The target was a transposase IS110-like N-terminal domain-containing protein from Alphaproteobacteria.

Target sequence: MKRVSIIGVDLAKQVFQLHGATAEGEVVFRKKLSRKQFLAFMQMHPGCLVAMEASATSHYWARTLAQIGHEVRLIAPKFVKPYLKNQKNDMADAEAIAEAASRPTMRFVEVKTPQVQQQIR

Starting minibinder sequence: QNLSKEELKAYVNSLEDTQDKLIDLIDDIGEEEPNISTDDFVEKVYNLLKSKGEEPLIPILMEAKELATGDWEDKADILLDRIGAYIKALQ

Predicted starting complex, target first:
């Protein structure tokens, strides 16, 4: 049974797309889940590394996933773009996010905390 | 206040639908109007909450508006946290 090392998540409108891969980059699963289905799935999934593209709502999702036991990394869209393949399906974005997050030199966006948000000067 | 189990579940489902619409709105603004003023952002959210009949969420919006934070995006992030906590507390 193959071990998931990273889940790339595309926070698409209406539904989320998940790309679970091994440390070697082998696909374990691809899923298209509603937001409720996504939370239920992630609550049952063993804690792992999760990567998402940074957006206005991604910090909320990152804190939510961290509370249920996952380690979340956010990637600025400009750093995901080079990993996008010329494909016509929505799963390509989740795969690109997982691939980008696997690079040793990738720079991640710091996840906001409620205290940091309340103290912005 | 003395809602049946079925009534409470329906109310929570309504709040979750409103939360989904709010997340969509926030993401749309970030893509299409990233320089929106805080006042215009608050107005868009207020109109959404009113249209959904979610009067209990309006005080939460006003509290987020009043925090000494930077821009609309920071207030949106706080709003999502607090609405999420409100919904969780009902369950």
């Amino acid at each position: 049974m193959k071990r998931v090392s990273i889940i790339g998540v595309d926070l698409a409108k209406q539904v989320f797309q998940l790309h679970g891969a091994t440390a070697e980059g082998e696909v374990v699963f691809r899923k298209k889940l509603s937001r409720k289905q996504f939370l239920a799935f992630m609550q049952m999934h063993p804690g792992c590394l999760v990567a998402m593209e940074a957006s206005a709502t991604s910090h909320y999702w990152a804190r939510t996933l961290a509370q249920i036991g996952h380690e979340v990394r956010l990637i600025a869209p400009k750093f995901v773009k080079p990993y996008l393949k010329n494909q016509k399906n929505d799963m390509a974005d989740a795969e690109a996010i997982a691939e980008a997050a696997s690079r040793p030199t990738m720079r991640f966006v710091e996840v906001k905390t409620p205290q940091v948000q309340q103290q912005i000067r | 206040q003395n809602l049946s189990k079925e009534e409470l579940k329906a109310y929570v489902n309504s709040l979750e639908d409103t939360q989904d619409k709010l997340i969509d709105l926030i993401d749309d603004i970030g893509e299409e109007e990233p320089n929106i003023s805080t006042d215009d952002f608050v107005e868009k959210v207020y109109n959404l909450l009113k249209s959904k009949g979610e009067e209990p969420l309006i005080p939460i919006l006003m509290e987020a508006k009043e925090l000494a934070t930077g821009d609309w995006e920071d207030k949106a992030d706080i709003l999502l946290d607090r609405i999420g906590a409100y919904i969780k507390a009902l369950q």

All structures and effects described here came from computation rather than from experiment.

## Mutant 1

The first mutant combined p.Asp24Glu and p.Ile26Val in the binder's helix 1 with p.Asp77Ser in helix 4. Asp24 had bonded to target Gln14 and Arg35, Ile26 had rested against target Ala56 and Thr57, and Asp77 had formed a salt bridge with target Arg63. The mutant was a far poorer predicted binder than the starting design, which remained the reference. It could not be placed reliably on the target, so the separate costs of a longer acid, a smaller hydrophobic group and a lost charge were unknown.

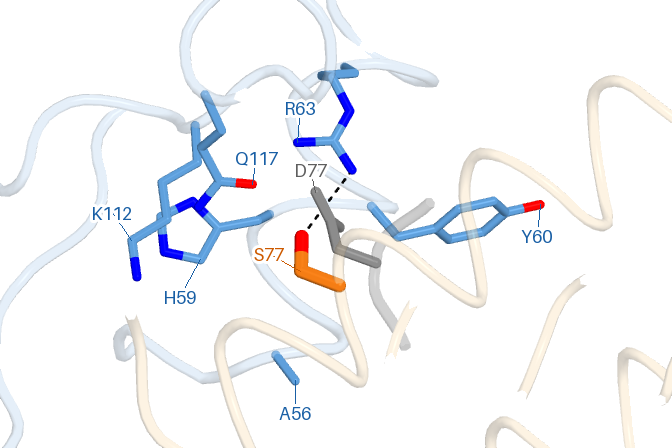
The p.Asp77Ser site with target His59, Tyr60 and Arg63, showing the old side chain in gray, the new in orange and target residues in blue. Each close-up shows one of several predicted models, with close polar atoms joined by dashes; the text follows the consensus of the predictions, so the two can differ.

## Mutant 2

Next came p.Ile23Met, p.Leu67Phe and p.Ile83Thr. Binder Ile23 had packed against target Arg35, Thr57 and Trp61, while Leu67 (helix 3) and Ile83 (helix 4) had made no consistent contact. Together these were predicted to strengthen binding, and the mutant became the reference. Flexible Met23 also reached target Tyr60. Phe67 lay against target Val116 and Gln119 and made a main-chain hydrogen bond with Gln117, while Thr83 stayed clear. Broader packing may have outweighed the hydrogen bonds lost by binder Gln19 and Asp24.

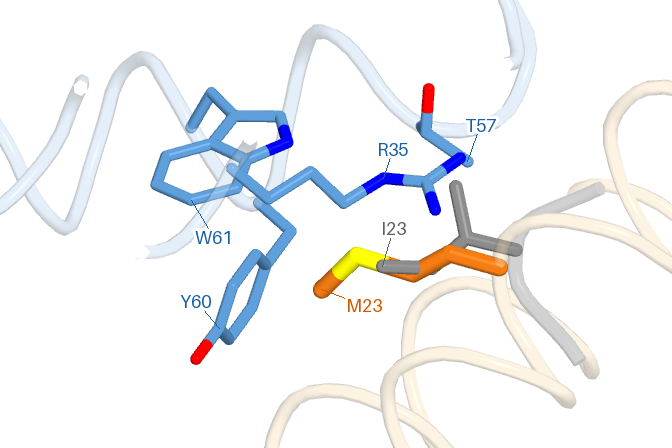
The p.Ile23Met site with target Arg35, Thr57, Tyr60 and Trp61.

## Mutant 3

In a binder loop, p.Ala68His replaced a residue that grazed target residues 115 to 117, while p.Asp77Asn removed the charge paired with target Arg63. The result was a better predicted binder and the new reference. His68 remained peripheral, but Asn77 packed and hydrogen-bonded with Arg63 and also bonded to the backbone of target Tyr60. An amide can both donate and accept hydrogen bonds, which may have suited this site, although neither mutation was tested alone.

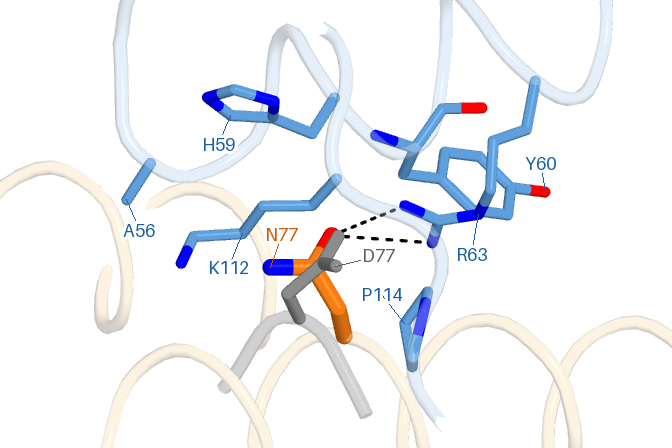
The p.Asp77Asn site with target His59, Tyr60 and Arg63.

## Mutant 4

Here p.Asn13Val changed a helix 1 residue that brushed target Lys36, and p.Met23Ile restored isoleucine against target Arg35, Thr57, Tyr60 and Trp61. The pair was predicted to weaken binding and was dropped. Val13 made no lasting contact, and Ile23 kept all four neighbors, though binder Glu73 no longer packed on target Lys112. Methionine may have fitted more closely than branched isoleucine, but the contacts did not settle the cause.

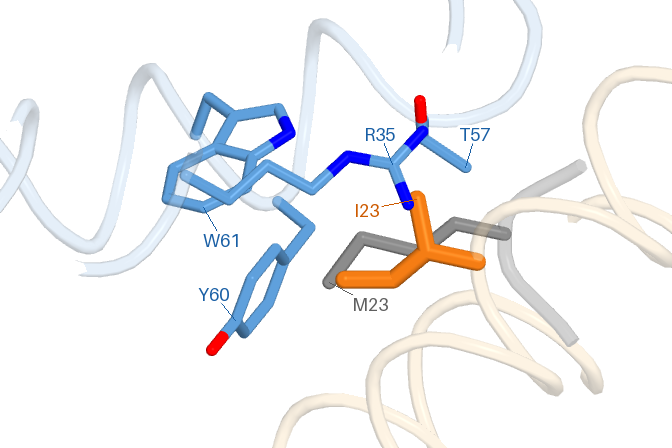
The p.Met23Ile site with target Arg35, Thr57, Tyr60 and Trp61.

## Mutant 5

Two aromatic residues entered through p.Gln19Tyr and p.Asn77Trp. Binder Gln19 had scarcely reached target Tyr60, whereas Asn77 had bonded to its backbone and to target Arg63. Predicted binding weakened greatly, and the reference stood. Tyr19 hydrogen-bonded to Tyr60, and Trp77 spread across target His59, Tyr60, Arg63 and Pro114. The added surface apparently could not replace the asparagine's hydrogen bonds, though Tyr19 may have shared the blame.

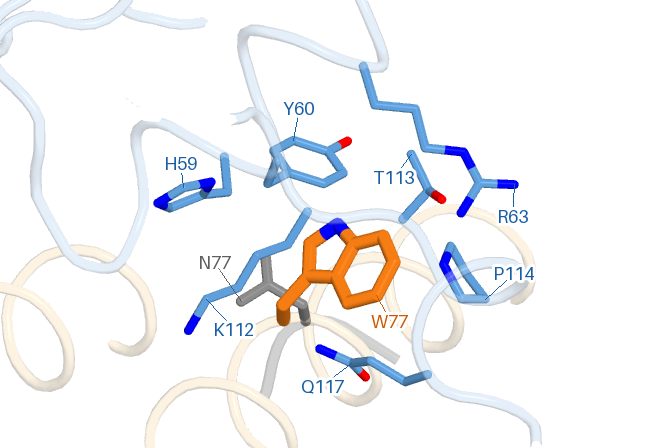
The p.Asn77Trp site with target His59, Tyr60, Arg63 and Pro114.

## Mutant 6

Both p.Glu73Leu and p.Gly84Ser lay in the binder's helix 4. Glu73 had packed against target Ala56 and Lys112, and Gly84 had lacked a regular partner. This better predicted binder took over as the reference. Leu73 kept both neighbors, plausibly offering a better match to the alanine methyl and the lysine's hydrocarbon stem. Ser84 packed against target Tyr60 and hydrogen-bonded to it, and binder Asn77 gained a backbone hydrogen bond with target Arg63. Either mutation could have supplied the benefit.

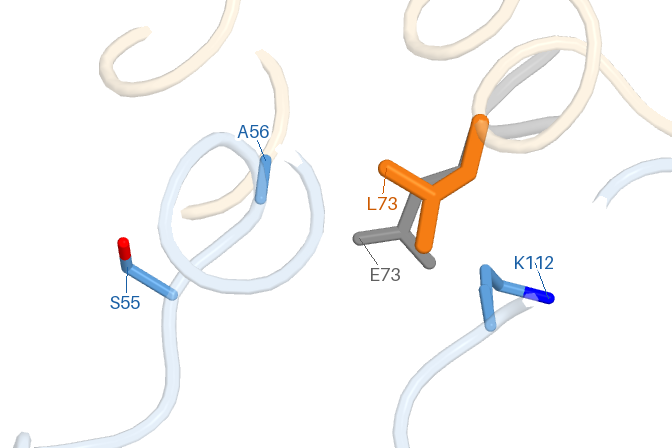
The p.Glu73Leu site with target Ser55, Ala56 and Lys112.

## Mutant 7

With p.Asp28Glu, the binder acid paired with target Lys13 grew longer, and p.Leu80Tyr enlarged the helix 4 residue lying on target Tyr60. A much poorer predicted binder resulted, and neither change was kept. No dependable pose emerged. Tyrosine may have crowded the contact, or glutamate may have misplaced the charge.

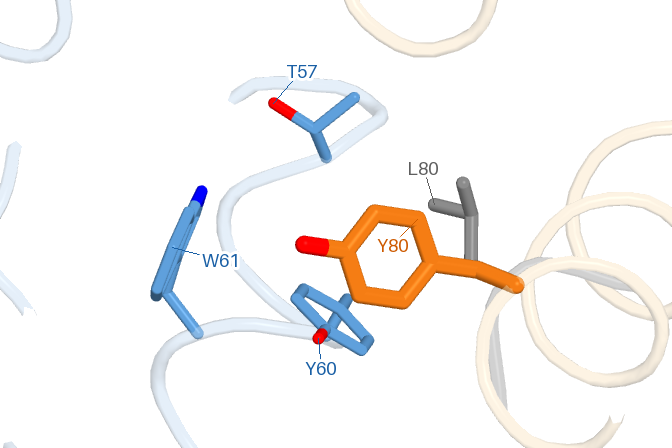
The p.Leu80Tyr variant overlaid on the reference pose, with target Thr57, Tyr60 and Trp61.

## Mutant 8

Three mutations fell in helix 1: p.Met23Trp, p.Asp24Trp and p.Asp27Asn. Binder Met23 had sat among target Arg35, Thr57, Tyr60 and Trp61, and Asp24 had touched target Lys13 and paired with Arg35. Asp27 had hydrogen-bonded to target Ser55, Thr57 and the backbone of Ala56 and Thr57. The combination was predicted to weaken binding severely and was discarded. Its pose was uncertain, but two bulky rings and two lost charges probably suited this basic patch badly.

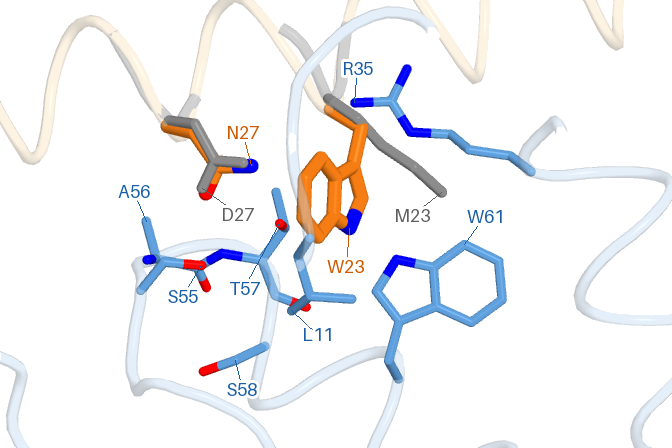
The p.Met23Trp and p.Asp27Asn sites overlaid on the reference pose, with target Arg35, Ser55, Thr57 and Trp61.

## Mutant 9

The mutations p.Leu73Tyr and p.Leu80Val altered the binder leucines lying, respectively, against target Ala56 and Lys112 and against target Tyr60. This was a far poorer predicted binder, so both leucines stayed. The new residues kept those partners, and Tyr73 added a hydrogen bond to target His59. However, binder Ile26 left Ala56, and Asn77 lost its backbone hydrogen bonds, suggesting that the altered shapes disturbed the seating of the helices.

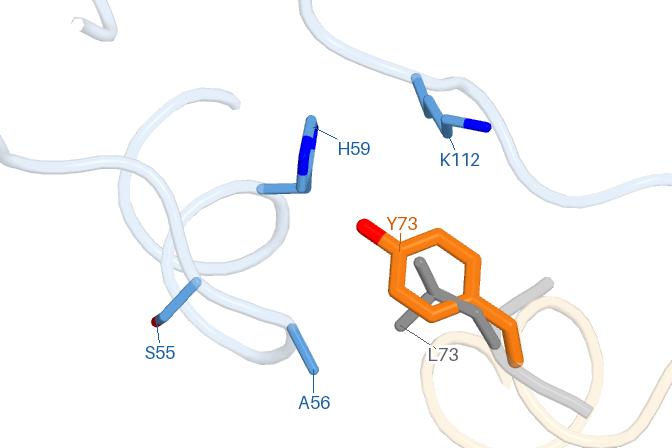
The p.Leu73Tyr site with target Ala56, His59 and Lys112.

## Mutant 10

Near the target's C-terminus, p.Phe67Leu and p.His68Gly trimmed two binder side chains. Phe67 had packed on target Gln119 and bonded through its main chain to Gln117, and His68 had leaned on target Val116. Predicted binding was essentially unchanged, and the reference was retained. Leu67 preserved both interactions and reached Val116. Gly68 only skimmed target Gln115, but binder Thr69 gained a main-chain bond to that residue. This edge seemed able to rearrange without needing either ring.

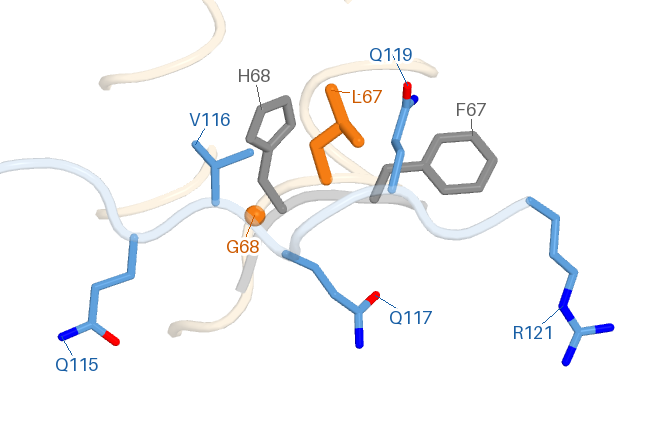
The p.Phe67Leu and p.His68Gly sites with target Gln115, Val116, Gln117 and Gln119.

## Mutant 11

The binder leucines facing target Ala56, Lys112 and Tyr60 were changed again, by p.Leu73Met and p.Leu80Gln. These were predicted to weaken binding sharply and were not carried forward. The complex could not be modelled with confidence. Both replacements were more flexible than leucine, and glutamine was polar, so either might have loosened the hydrophobic packing.

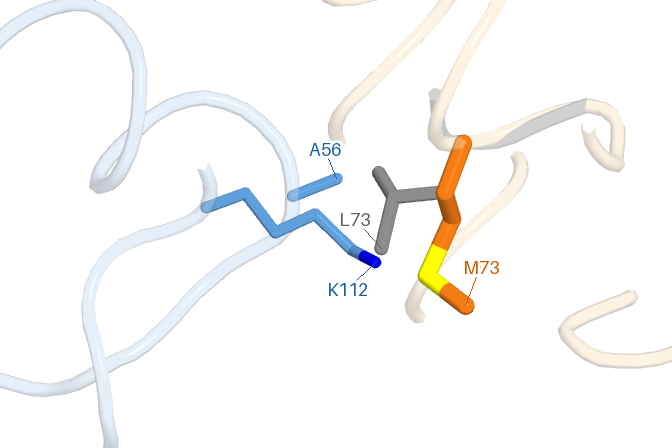
The p.Leu73Met variant overlaid on the reference pose, with target Ala56 and Lys112.

## Mutant 12

In helix 1, p.Asp20Glu lengthened a binder residue that had held target Arg35 by a salt bridge and a backbone hydrogen bond. Alongside it, p.Ile26Asp put a charge where isoleucine had covered target Ala56 and Thr57. The reference remained, as this was a much poorer predicted binder with no trustworthy pose. Burying a carboxylate against methyl groups was a plausible cost, as was shifting the acid beside Arg35.

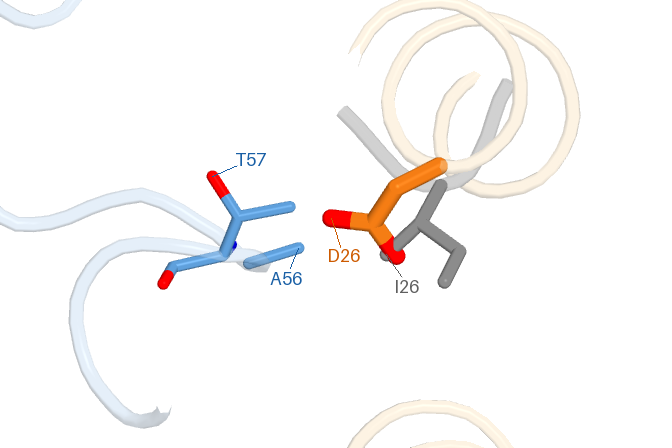
The p.Ile26Asp variant overlaid on the reference pose, with target Ala56 and Thr57.

## Mutant 13

This mutant paired p.Gln19Glu, at a binder position in faint contact with target Tyr60, with p.Phe67Asn, at the residue engaging target Gln117 and Gln119. It was about as good a predicted binder as the reference, which it did not replace. Glu19 stayed marginal, and Asn67 merely brushed target Gln117 and Gln118. The phenylalanine's contacts therefore appeared dispensable in this background.

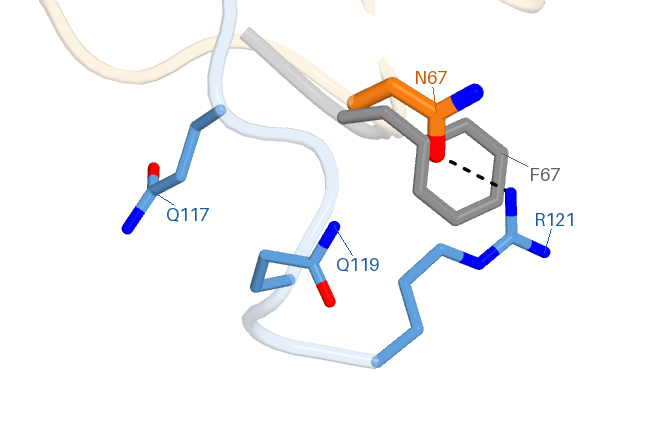
The p.Phe67Asn site with target Gln117, Gln119 and Arg121.

## Mutant 14

Through p.Asp20Trp and p.Leu73Trp, tryptophan replaced a binder acid paired with target Arg35 and the leucine against target Ala56 and Lys112. Binding was predicted to weaken greatly, and the mutant was set aside. Trp20 packed on Arg35 without the former polar bonds. Trp73 kept its neighbors, reached target His59 and bonded to the Ala56 backbone, but binder Asp74 lost its salt bridge to Lys112, and Asn77 its bond to the target Tyr60 backbone. Bulk seemed a poor exchange for these interactions.

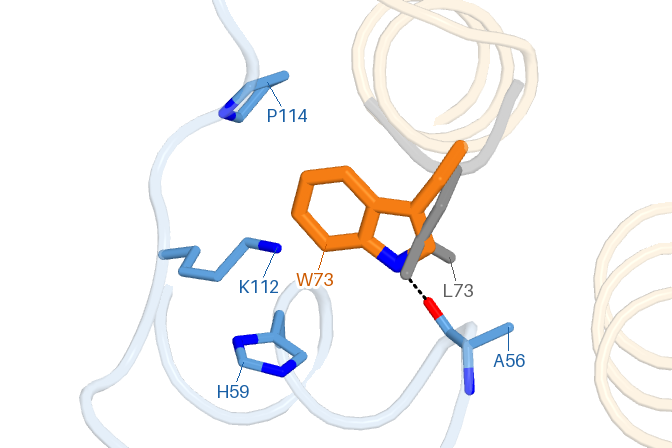
The p.Leu73Trp site with target Ala56, His59, Lys112 and Pro114.

## Mutant 15

Helix 4 received p.Leu80Ala and p.Asp81Thr, affecting the binder's packing on target Tyr60 and its salt bridge with target Arg63. The mutant was a poorer predicted binder, and the reference held. Ala80 still touched Tyr60, and Thr81 hydrogen-bonded to Arg63, but binder Asn77 lost its hold on that arginine. Asp81 may have helped position Arg63 for its neighbor, although the smaller residue at 80 could also have mattered.

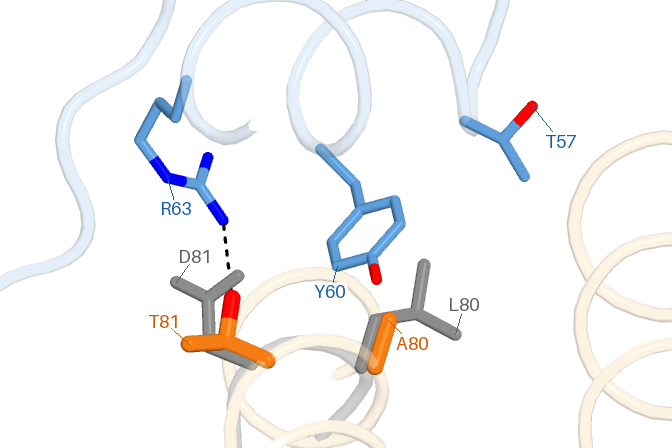
The p.Leu80Ala and p.Asp81Thr sites with target Thr57, Tyr60 and Arg63.

## Mutant 16

The mutation p.Asp27Asn neutralized the binder residue bonded to target Ser55, Ala56 and Thr57, and p.Leu73Met replaced the leucine against target Ala56 and Lys112. Together they were predicted to weaken binding markedly, and both were rejected. Asn27 retained only a hydrogen bond to Thr57, and Met73 touched only Ala56. A carboxylate accepts hydrogen bonds through both oxygens, so the amide probably served this cluster of donors less well, though the lost Lys112 packing may have contributed.

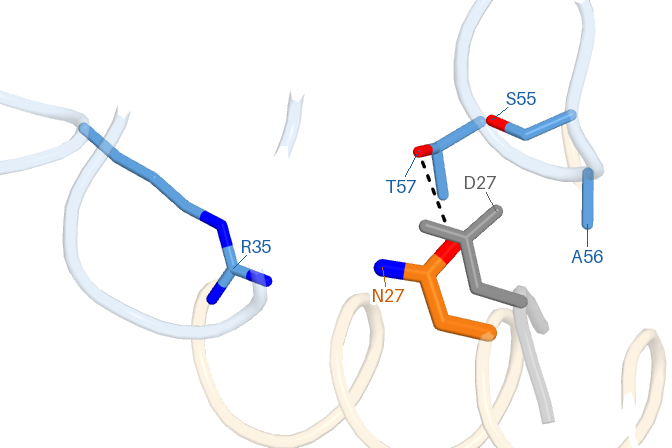
The p.Asp27Asn site with target Arg35, Ser55, Ala56 and Thr57.

## The resulting design

Mutant 6 was the best overall and a far better predicted binder than the starting design, with a confidently modelled interface. It carried p.Ile23Met, p.Leu67Phe, p.Ala68His, p.Glu73Leu, p.Asp77Asn, p.Ile83Thr and p.Gly84Ser.

Final sequence: QNLSKEELKAYVNSLEDTQDKLMDLIDDIGEEEPNISTDDFVEKVYNLLKSKGEEPLIPILMEAKEFHTGDWLDKANILLDRTSAYIKALQ

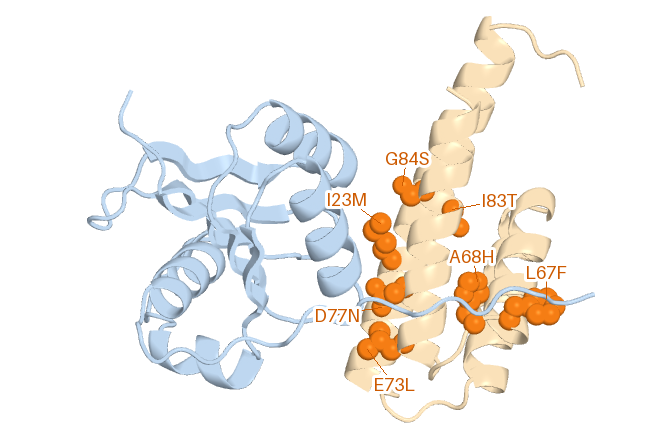
The whole final complex, with the target in pale blue, the binder in pale orange and side chains differing from the start as orange spheres.

The predictions favored an acidic helix 1 on the binder, with Glu16 facing target Lys36, Asp20 and Asp24 facing Arg35, Asp28 facing Lys13, and Asp27 bonding to the target's Ser55 to Thr57 stretch. Among these acids, they favored medium-sized hydrophobic residues: Met23 beside target Tyr60 and Trp61, and Ile26 against Ala56 and Thr57.

On helix 4, they favored Leu73 and Asp74 against target Lys112, Leu80 and a small polar Ser84 against Tyr60, and Asn77 with Asp81 around Arg63. Binder positions 67 and 68 were tolerant.

The predictions disfavored mutants that put large aromatic residues into the central interface, lengthened or neutralized the helix 1 aspartates, or replaced Ile26, Leu73 or Leu80. Because mutations always came in groups, these preferences were firmer as a pattern than at any single position.